# Residue replacements in an antibody Fv against a bacterial methyltransferase

The target was a bacterial methylated-DNA--protein-cysteine methyltransferase.

Target sequence: MLQQTFTEKVYRIVARIPEGKVMTYGQVAVLAGSAGAARAVGMCMKNNPDTTIVPCHRVVASNGDLTGYSGGQGVKTKKEKLLSEGVIFDGERVDLDESQWTIE

Starting Fv, with heavy (HC) and light (LC) chains each numbered sequentially: VH: EVQLVESGGGLVQPGGSLKLSCAASGFTFSRYFMNWVRQAPGKGLEWVARIASKTYDYDTYYADSVKDRFTISRDDSKNTAYLQMNNLKTEDTAVYYCARFETNGLEGIEYWGQGTLVTVSS VL: QTVVTQEPSLTVSPGGTVTLTCGSSTGAVSGFLLSNWVQQKPGQAPRGLIGSDDIRFSGTPARFSGSLLGGKAALTLSGVQPEDEAEYYCLLIGLGTFVFGGGTKLTVL

Structure prediction before any mutation:
């Protein structure tokens, strides 16, 4: 029987987000099989022990807001990483129309 | 034309030290993670170490079998990765490969060097 | 502690289909997020075939496909050619560590 925890499902999804793209916490929650679990996805990102494999900076709020990043200088570091990867911004928020990744 | 060329292998006695180099060309070295993977004679592949890019603060990771004895490093100005091996043991005898970790939407190791042989024997 | 298990050897006829599997001895791919497949012919350096479970690297023939089957990583060769005789390693990619499987020796007869 396949046995994956919610955290493992979240990390697998996030690990596959391409450079230059983002997903929202809600989008990750749906893909992980628990619609409405966006806060739990946020906790997975906070507790991520290896950002080189699970690029948690590529997960953003539903409005493109970067709030909640715990690495380096917080939101500033997250924005710097996303800009260097080619993510498109509208002010301080990710332009989701341009940069949100959809697997379909 | 991605190229990875390992050097610095040779014969060393147990307890000795050796430093391997991996010269890279044909790509923007500073954007990629680099790995060392070894293969003992007649055996399978064993991952040894990984070093991340500058964006990830050059974070390093090691296999348990080499932790505290081996140190991976890089010099982006020279397009070169290194493996410092200290307190070598006979079981460290292997061909050591340098390999580039693919991070642009494809996670994994596509490109390998031809390897450099390290022999640890008295 | 985590051992990644592959079939030690498999045999397939030219033109046939074979599936290689890769899994953890302590359960499915628990603690591992992504899989790779690597080919090594005798006396040669390895080369990557498949990344991110199912993405062919440049130069990987279309007859190679990667997948996840029953909690294991799988490499399927369809229409096997004589030159596919090689050792195939899976690489499981986890947090802070990479682990190669023991390798599968594929014989084409």
């Amino acid at each position: 029987m396949l046995q994956q925890t919610f955290t493992e499902k979240v990390y697998r999804i996030v690990a596959r987000i391409p450079e230059g793209k983002v997903m929202t916490y809600g989008q990750v929650a749906v893909l992980a099989g628990s619609a409405g679990a966006a806060r739990a996805v946020g906790m997975c990102m906070k507790n991520n022990p290896d950002t080189t494999i699970v690029p948690c900076h590529r997960v953003v709020a539903s409005n493109g807001d970067l709030t909640g990043y715990s690495g380096g200088q917080g939101v500033k570091t997250k924005k710097e990483k996303l800009l260097s990867e080619g993510v498109i911004f509208d002010g301080e928020r990710v332009d989701l129309d341009e940069s949100q990744w959809t697997i379909e | 034309e991605v190229q990875l060329v390992e050097s610095g292998g040779g014969l060393v006695q147990p307890g000795g030290s050796l430093k391997l180099s991996c010269a890279a060309s044909g790509f923007t070295f500073s954007r990629y993670f680099m790995n060392w993977v070894r293969q003992a004679p007649g055996k399978g592949l064993e991952w040894v170490a990984r070093i991340a890019s500058k964006t990830y603060d050059y974070d390093t990771y090691y296999a348990d079998s080499v932790k505290d004895r081996f140190t991976i490093s890089r010099d982006d100005s020279k397009n070169t990765a290194y493996l410092q091996m200290n307190n070598l043991k006979t079981e460290d005898t292997a061909v050591y490969y340098c390999a580039r970790f693919e991070t642009n939407g494809l996670e994994g190791i596509e490109y390998w060097g031809q390897g450099t042989l390290v022999t640890v024997s008295s | 502690q985590t051992v990644v298990t592959q079939e030690p050897s498999l045999t397939v006829s030219p033109g046939g289909t074979v599936t290689l599997t890769c899994g953890s001895s302590t359960g499915a791919v628990s603690g591992f997020l992504l899989s790779n497949w690597v080919q090594q012919k005798p006396g040669q350096a390895p080369r990557g075939l498949i990344g991110s479970d199912d993405i062919r690297f440049s130069g990987t023939p279309a007859r190679f496909s990667g997948s996840l089957l029953g909690g294991k990583a799988a490499l399927t060769l369809s229409g096997v050619q004589p030159e596919d005789e090689a050792e195939y390693y899976c690489l499981l990619i986890g947090l802070g560590t990479f682990v190669f499987g023991g390798g599968t020796k594929l014989t084409v007869l």

All structures and binding effects described here were predicted by computation, and none was measured in a laboratory.

## HC Asn104 to Arg and LC Leu33 to Pro

In the starting design, the first incumbent, HC Asn104 grazed target Glu19. LC Leu33 lay against target Tyr11 and made backbone hydrogen bonds to Arg12 and Arg16. Replacing both left predicted binding about the same, and the incumbent stayed.

HC Arg104 formed a salt bridge with target Glu19, and neighbors of LC Pro33 gained contacts. However, the proline had no steady partner, and LC Asp53 lost its salt bridge to target Arg16. These changes may have offset each other.

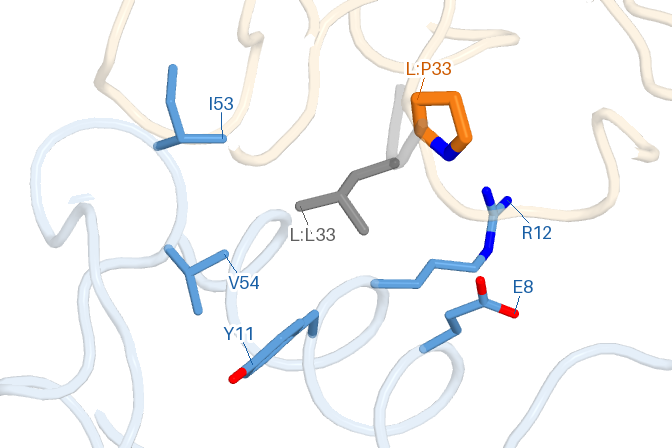
LC Leu33 (gray) to Pro (orange), with target Glu8, Tyr11, Arg12, Ile53 and Val54 in blue. Only one of the repeated predictions is pictured each time, with dashes for its possible hydrogen bonds; some don't hold up in repeat predictions, and the text doesn't count them.

## HC Asn104 to Arg

This mutant changed only the asparagine at the edge of target Glu19. No appreciable change was predicted, and it was not kept. The arginine rested against Glu19 without a salt bridge, so a nearby opposite charge did not ensure pairing.

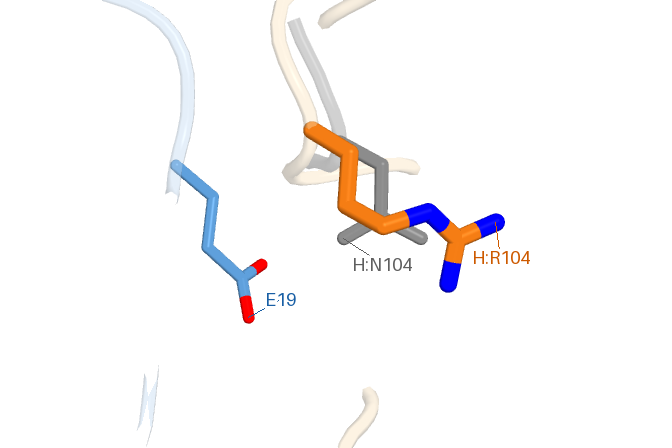
HC Asn104 to Arg beside target Glu19.

## LC Ala28 to Ser, Ser30 to Glu and Leu34 to Tyr

Within CDR-L1, LC Ala28 had no steady contact, LC Ser30 brushed target Glu8, and LC Leu34 lay against the helical target residues Ala15 and Arg16. The mutant gave a predicted gain and became the incumbent.

LC Ser28 reached target Leu2, and LC Glu30 made a backbone hydrogen bond to target Gln4. LC Tyr34 kept the leucine's partners and added a hydrogen bond to the target Ala15 backbone. Tyrosine plausibly suited the helix by offering both a broad ring and a hydroxyl, although this mutant alone could not apportion the credit.

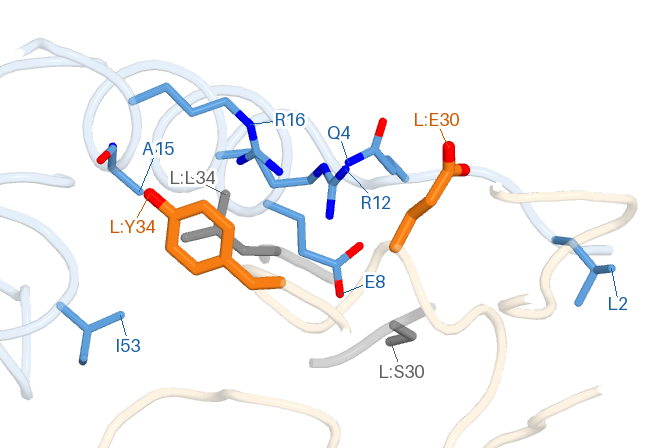
LC Leu34 to Tyr and Ser30 to Glu, with target Leu2, Gln4, Glu8, Ala15 and Arg16.

## LC Tyr34 to Leu

Restoring leucine removed the ring that covered target Ala15 and Arg16, along with the bond to the Ala15 backbone. A large predicted loss followed, so tyrosine stayed.

The leucine only skimmed the helix, and LC Glu30 and Phe32 lost their backbone hydrogen bonds to the target. New CDR-L2 contacts with target Arg16 did not compensate. LC Tyr34 therefore appeared to steady the surrounding loop.

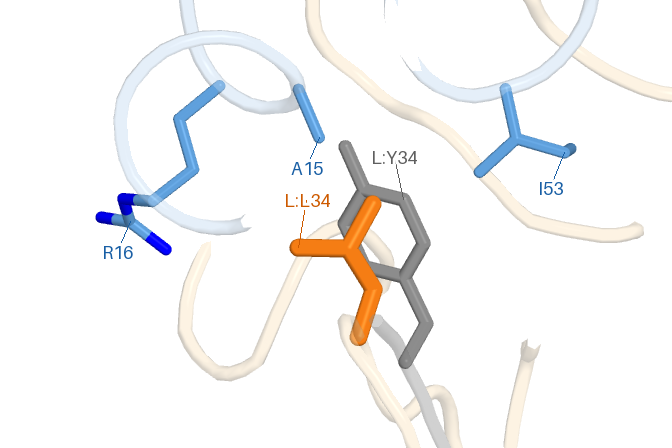
LC Tyr34 to Leu near target Ala15, Arg16 and Ile53.

## HC Arg50 to Phe, HC Asn104 to Phe and LC Gly94 to Tyr

HC Arg50 formed a salt bridge with target Asp50, hydrogen-bonded to Thr52 and touched Ile53. HC Asn104 now hydrogen-bonded to target Glu19, while LC Gly94 grazed target Asp50 and Ile53. Aromatic replacements at all three produced a large predicted loss and were dropped.

HC Phe50 and Phe104 merely leaned on target Thr52 and Glu19, respectively, and LC Tyr94 made little contact. Losing the charged partner of target Asp50 was a likely cause, though it was not isolated.

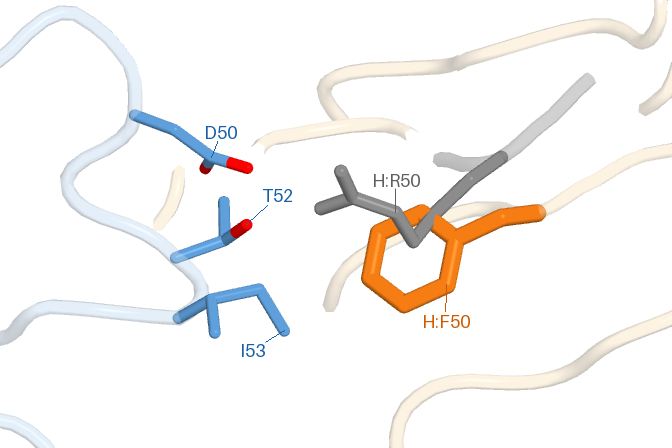
HC Arg50 to Phe, with target Asp50, Thr52 and Ile53.

## HC Phe101 to Leu, LC Tyr34 to Trp and LC Leu95 to Gly

HC Phe101 contacted target Ile53, LC Tyr34 held target Ala15 and Arg16, and LC Leu95 sat against target Tyr11, Pro49 and Asp50. The predicted loss was large, and the incumbent remained.

HC Leu101 and LC Gly95 scarcely reached the target, while LC Trp34 covered the helix without the hydrogen bond. Reduced nonpolar packing and the missing hydroxyl could both have contributed.

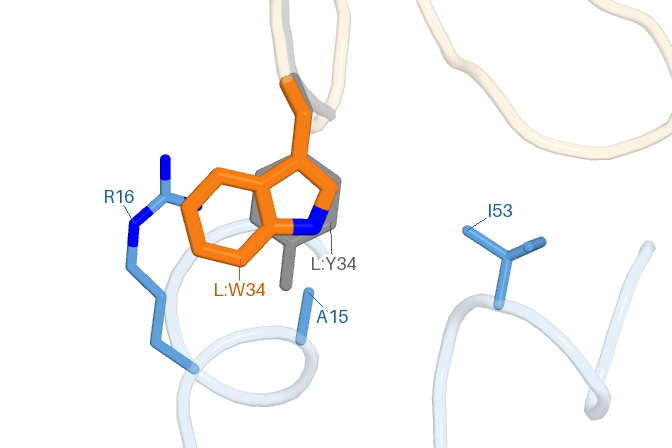
LC Tyr34 to Trp beside target Ala15, Arg16 and Ile53.

## HC Arg50 to Pro and Thr55 to Ala

In CDR-H2, HC Arg50 engaged target Asp50, Thr52 and Ile53, whereas HC Thr55 lightly touched target Lys81, Ser84 and Glu85. The mutant was set aside with a large predicted loss.

It could not be placed reliably on the target, so its contacts were unknown. Proline cannot supply arginine's charge or hydrogen bonds, and it may also have distorted the backbone.

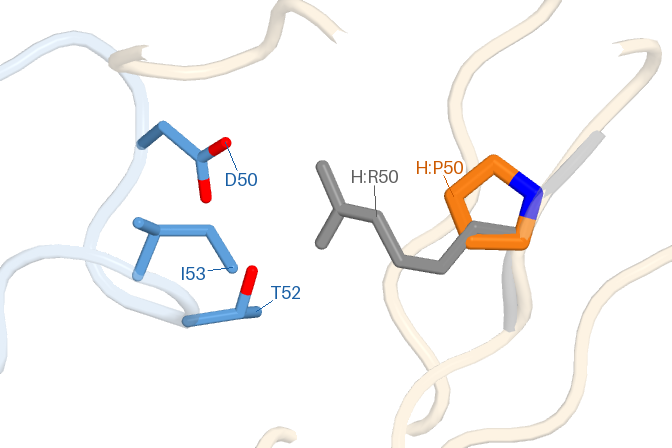
HC Arg50 to Pro, overlaid on the incumbent's pose, with target Asp50, Thr52 and Ile53.

## LC Leu33 to Pro

In the incumbent, LC Leu33 touched target Tyr11, Arg12, Ile53 and Val54 and made backbone hydrogen bonds to Arg12 and Arg16. Proline yielded a predicted gain and was carried forward.

It retained those bonds and the Ile53 contact, while LC Glu30 reached target Arg12 and LC Leu95 reached target Ile53. Its ring may have restrained the loop in a suitable shape. Since proline had brought no predicted gain alongside HC Arg104 in the starting design, its value probably depended on the intervening CDR-L1 replacements.

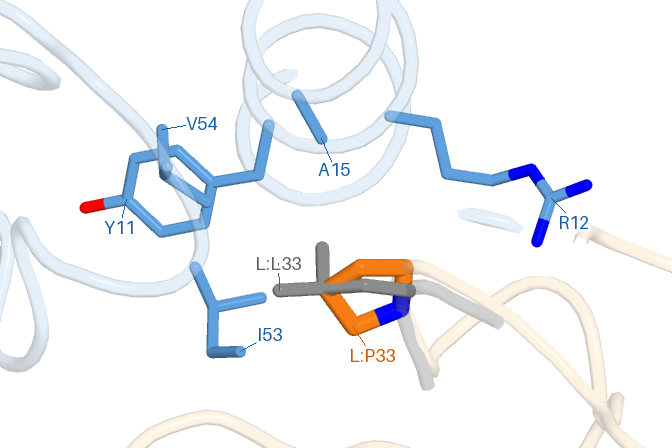
LC Leu33 to Pro among target Tyr11, Arg12, Ala15, Ile53 and Val54.

## HC Asp57 to Thr and LC Gly31 to Lys

HC Asp57 had no steady target partner, and LC Gly31 only brushed target Glu8. Together the replacements brought a predicted gain, and both entered the incumbent.

LC Lys31 lay along target Gln3, Gln4 and Glu8, hydrogen-bonding to the Gln3 backbone and forming a salt bridge with Glu8. LC Ser28 gained contact with target Met1 and a backbone-to-backbone bond with Leu2. HC Thr57 still lacked a partner, so the long, positive lysine was the likelier contributor, although neither was tested alone.

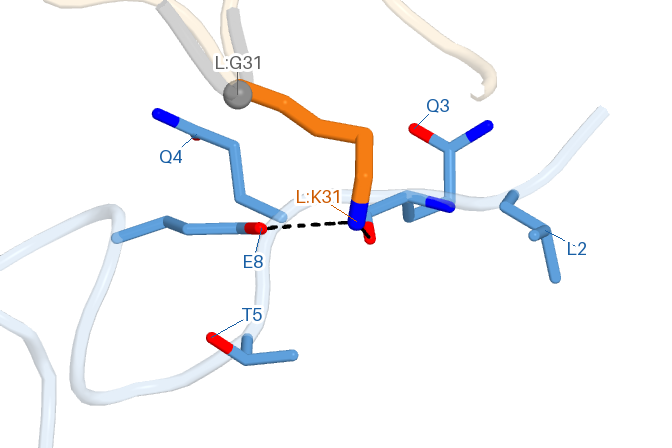
LC Gly31 to Lys, with target Leu2, Gln3, Gln4, Thr5 and Glu8.

## LC Lys31 to Tyr

Tyrosine replaced the lysine that spanned target Gln3, Gln4 and Glu8. The result was a predicted loss, and lysine was retained.

The new residue preserved the packing and the Gln3 bond but not the salt bridge, and LC Ser28 lost its newly gained contacts. This suggested that charge mattered here in addition to bulk.

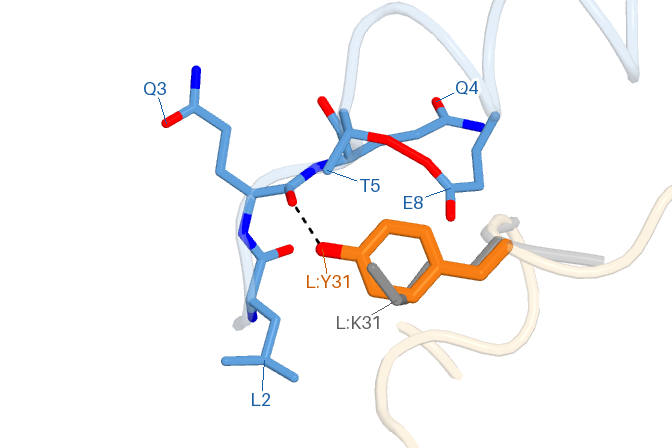
LC Lys31 to Tyr near target Leu2, Gln3, Gln4, Thr5 and Glu8.

## HC Phe33 to Tyr

HC Phe33, in CDR-H1, rested against target Thr52. With a hydroxyl added, predicted binding was essentially unchanged, and the incumbent stood.

Tyrosine kept the contact and hydrogen-bonded to the Thr52 backbone. That bond may only have repaid the cost of taking the polar groups out of water.

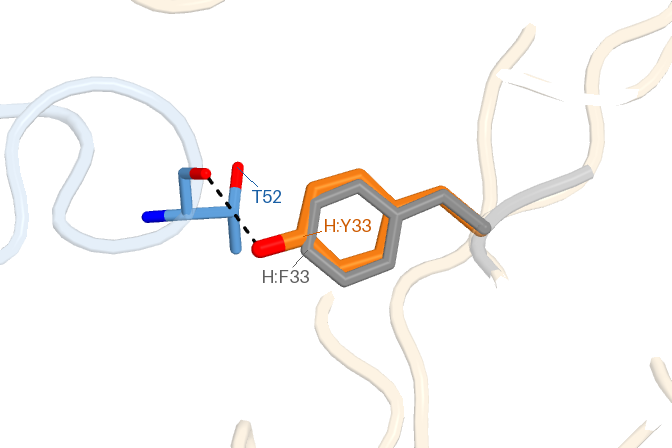
HC Phe33 to Tyr beside target Thr52.

## HC Thr55 to Tyr, HC Phe101 to Ser and LC Val29 to Tyr

HC Thr55 grazed target Lys81 and Ser84, HC Phe101 lay against target Ile53, and LC Val29 brushed target Arg12. This combination incurred a large predicted loss and was discarded.

No dependable binding arrangement emerged, so contacts could not explain the result. Removing the ring beside target Ile53 or crowding the loops with tyrosines were both possible causes.

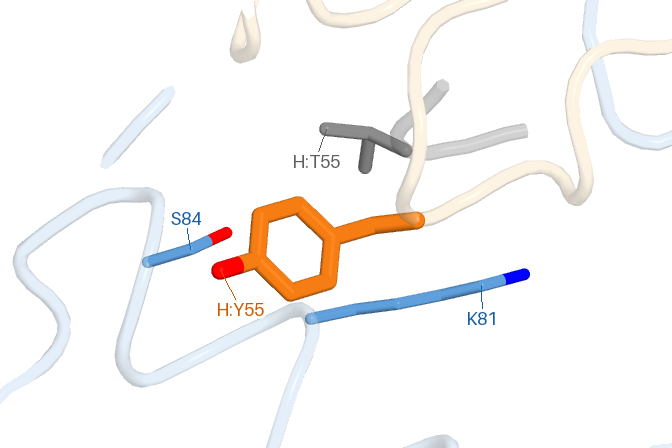
HC Thr55 to Tyr, with target Lys81 and Ser84.

## LC Glu30 to Tyr, Lys31 to Arg and Pro33 to Phe

LC Glu30 contacted target Gln4 and Arg12, LC Lys31 held target Gln3, Gln4 and Glu8, and LC Pro33 engaged target Arg12, Arg16 and Ile53. A large loss was predicted, leaving the incumbent in place.

LC Arg31 kept the salt bridge to target Glu8, and LC Phe33 packed more widely than proline had. However, the hydrogen bonds to target Leu2, Gln3 and Gln4 disappeared. Charge and added bulk apparently could not replace this hold on the target's N-terminus.

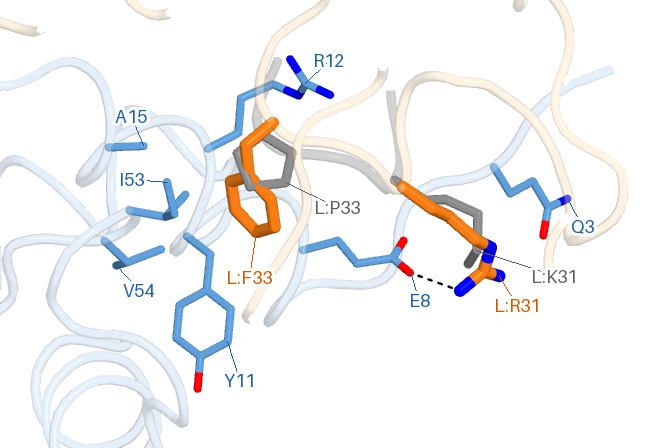
LC Pro33 to Phe and Lys31 to Arg, with target Gln3, Glu8, Tyr11, Arg12, Ile53 and Val54.

## LC Glu30 to Arg, Lys31 to Ser and Pro33 to Leu

This mutant replaced the same three residues, which linked the target's N-terminus, its adjoining helix and Ile53. It showed a predicted loss and was not adopted.

LC Arg30 touched target Gln4 without the backbone bond, LC Ser31 hardly reached target Glu8, and LC Ser28 lost its bond to target Leu2. LC Leu33 regained its broad packing, so a looser hold on the N-terminus again seemed the likely cause.

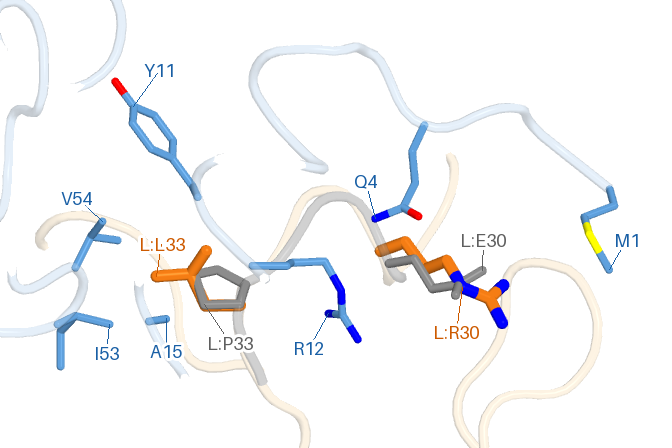
LC Pro33 to Leu and Glu30 to Arg, with target Met1, Gln4, Tyr11, Arg12, Ile53 and Val54.

## LC Gly27 to Ser and Pro33 to Glu

LC Gly27 skimmed target Met1 and Leu2, while LC Pro33 made backbone bonds to target Arg12 and Arg16 and touched Ile53. The pair of replacements led to a large predicted loss and was rejected.

The modelled complex was too uncertain to interpret. Glutamate may have been poorly tolerated beside nonpolar target Ile53, or the loop may have needed glycine's flexibility.

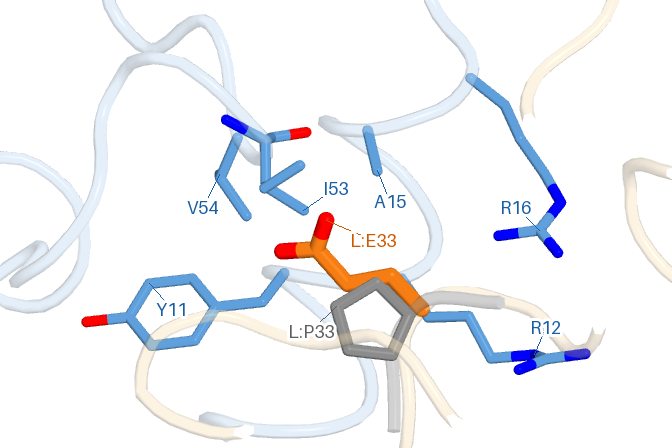
LC Pro33 to Glu, overlaid on the incumbent's pose, with target Tyr11, Arg12, Ala15, Arg16, Ile53 and Val54.

## Retained replacements and target preferences

The best design carried HC Asp57 to Thr together with LC Ala28 to Ser, Ser30 to Glu, Gly31 to Lys, Leu33 to Pro and Leu34 to Tyr. It showed a large predicted gain over the start, with a confidently modelled interface.

Final sequence: VH: EVQLVESGGGLVQPGGSLKLSCAASGFTFSRYFMNWVRQAPGKGLEWVARIASKTYTYDTYYADSVKDRFTISRDDSKNTAYLQMNNLKTEDTAVYYCARFETNGLEGIEYWGQGTLVTVSS VL: QTVVTQEPSLTVSPGGTVTLTCGSSTGSVEKFPYSNWVQQKPGQAPRGLIGSDDIRFSGTPARFSGSLLGGKAALTLSGVQPEDEAEYYCLLIGLGTFVFGGGTKLTVL

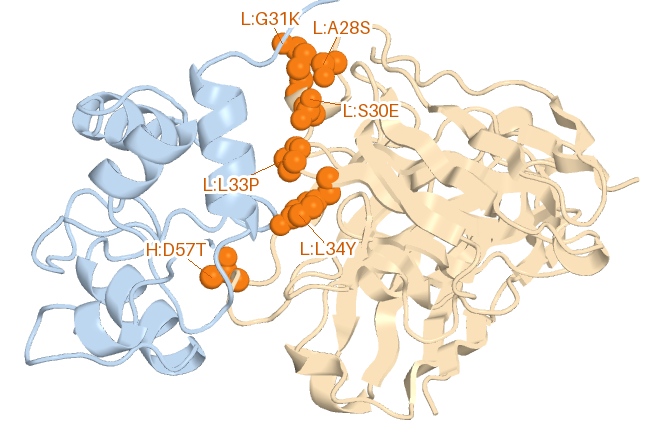
The final complex, with the target pale blue, the binder pale orange and side chains that differ from the start as orange spheres.

The predictions favored a CDR-L1 that followed the target's N-terminus and adjoining helix with hydrogen bonds. Support was clearest for tyrosine at LC 34 against target Ala15 and Arg16, lysine at LC 31 beside target Glu8 and, in the remodelled loop, proline at LC 33. LC Ser28 and Glu30 supplied backbone bonds, and the acidic LC Asp53 paired with target Arg12 and Arg16.

At the target loop from Asp50 to Ile53, the favored designs kept a positive arginine at HC 50 and substantial nonpolar side chains at HC 101 and LC 95, although these were changed only in combinations. HC 33 accepted either phenylalanine or tyrosine. The predictions argued against shrinking those nonpolar residues, removing the charged partners of target Asp50 and Glu8, or trading CDR-L1 hydrogen bonds for bulk.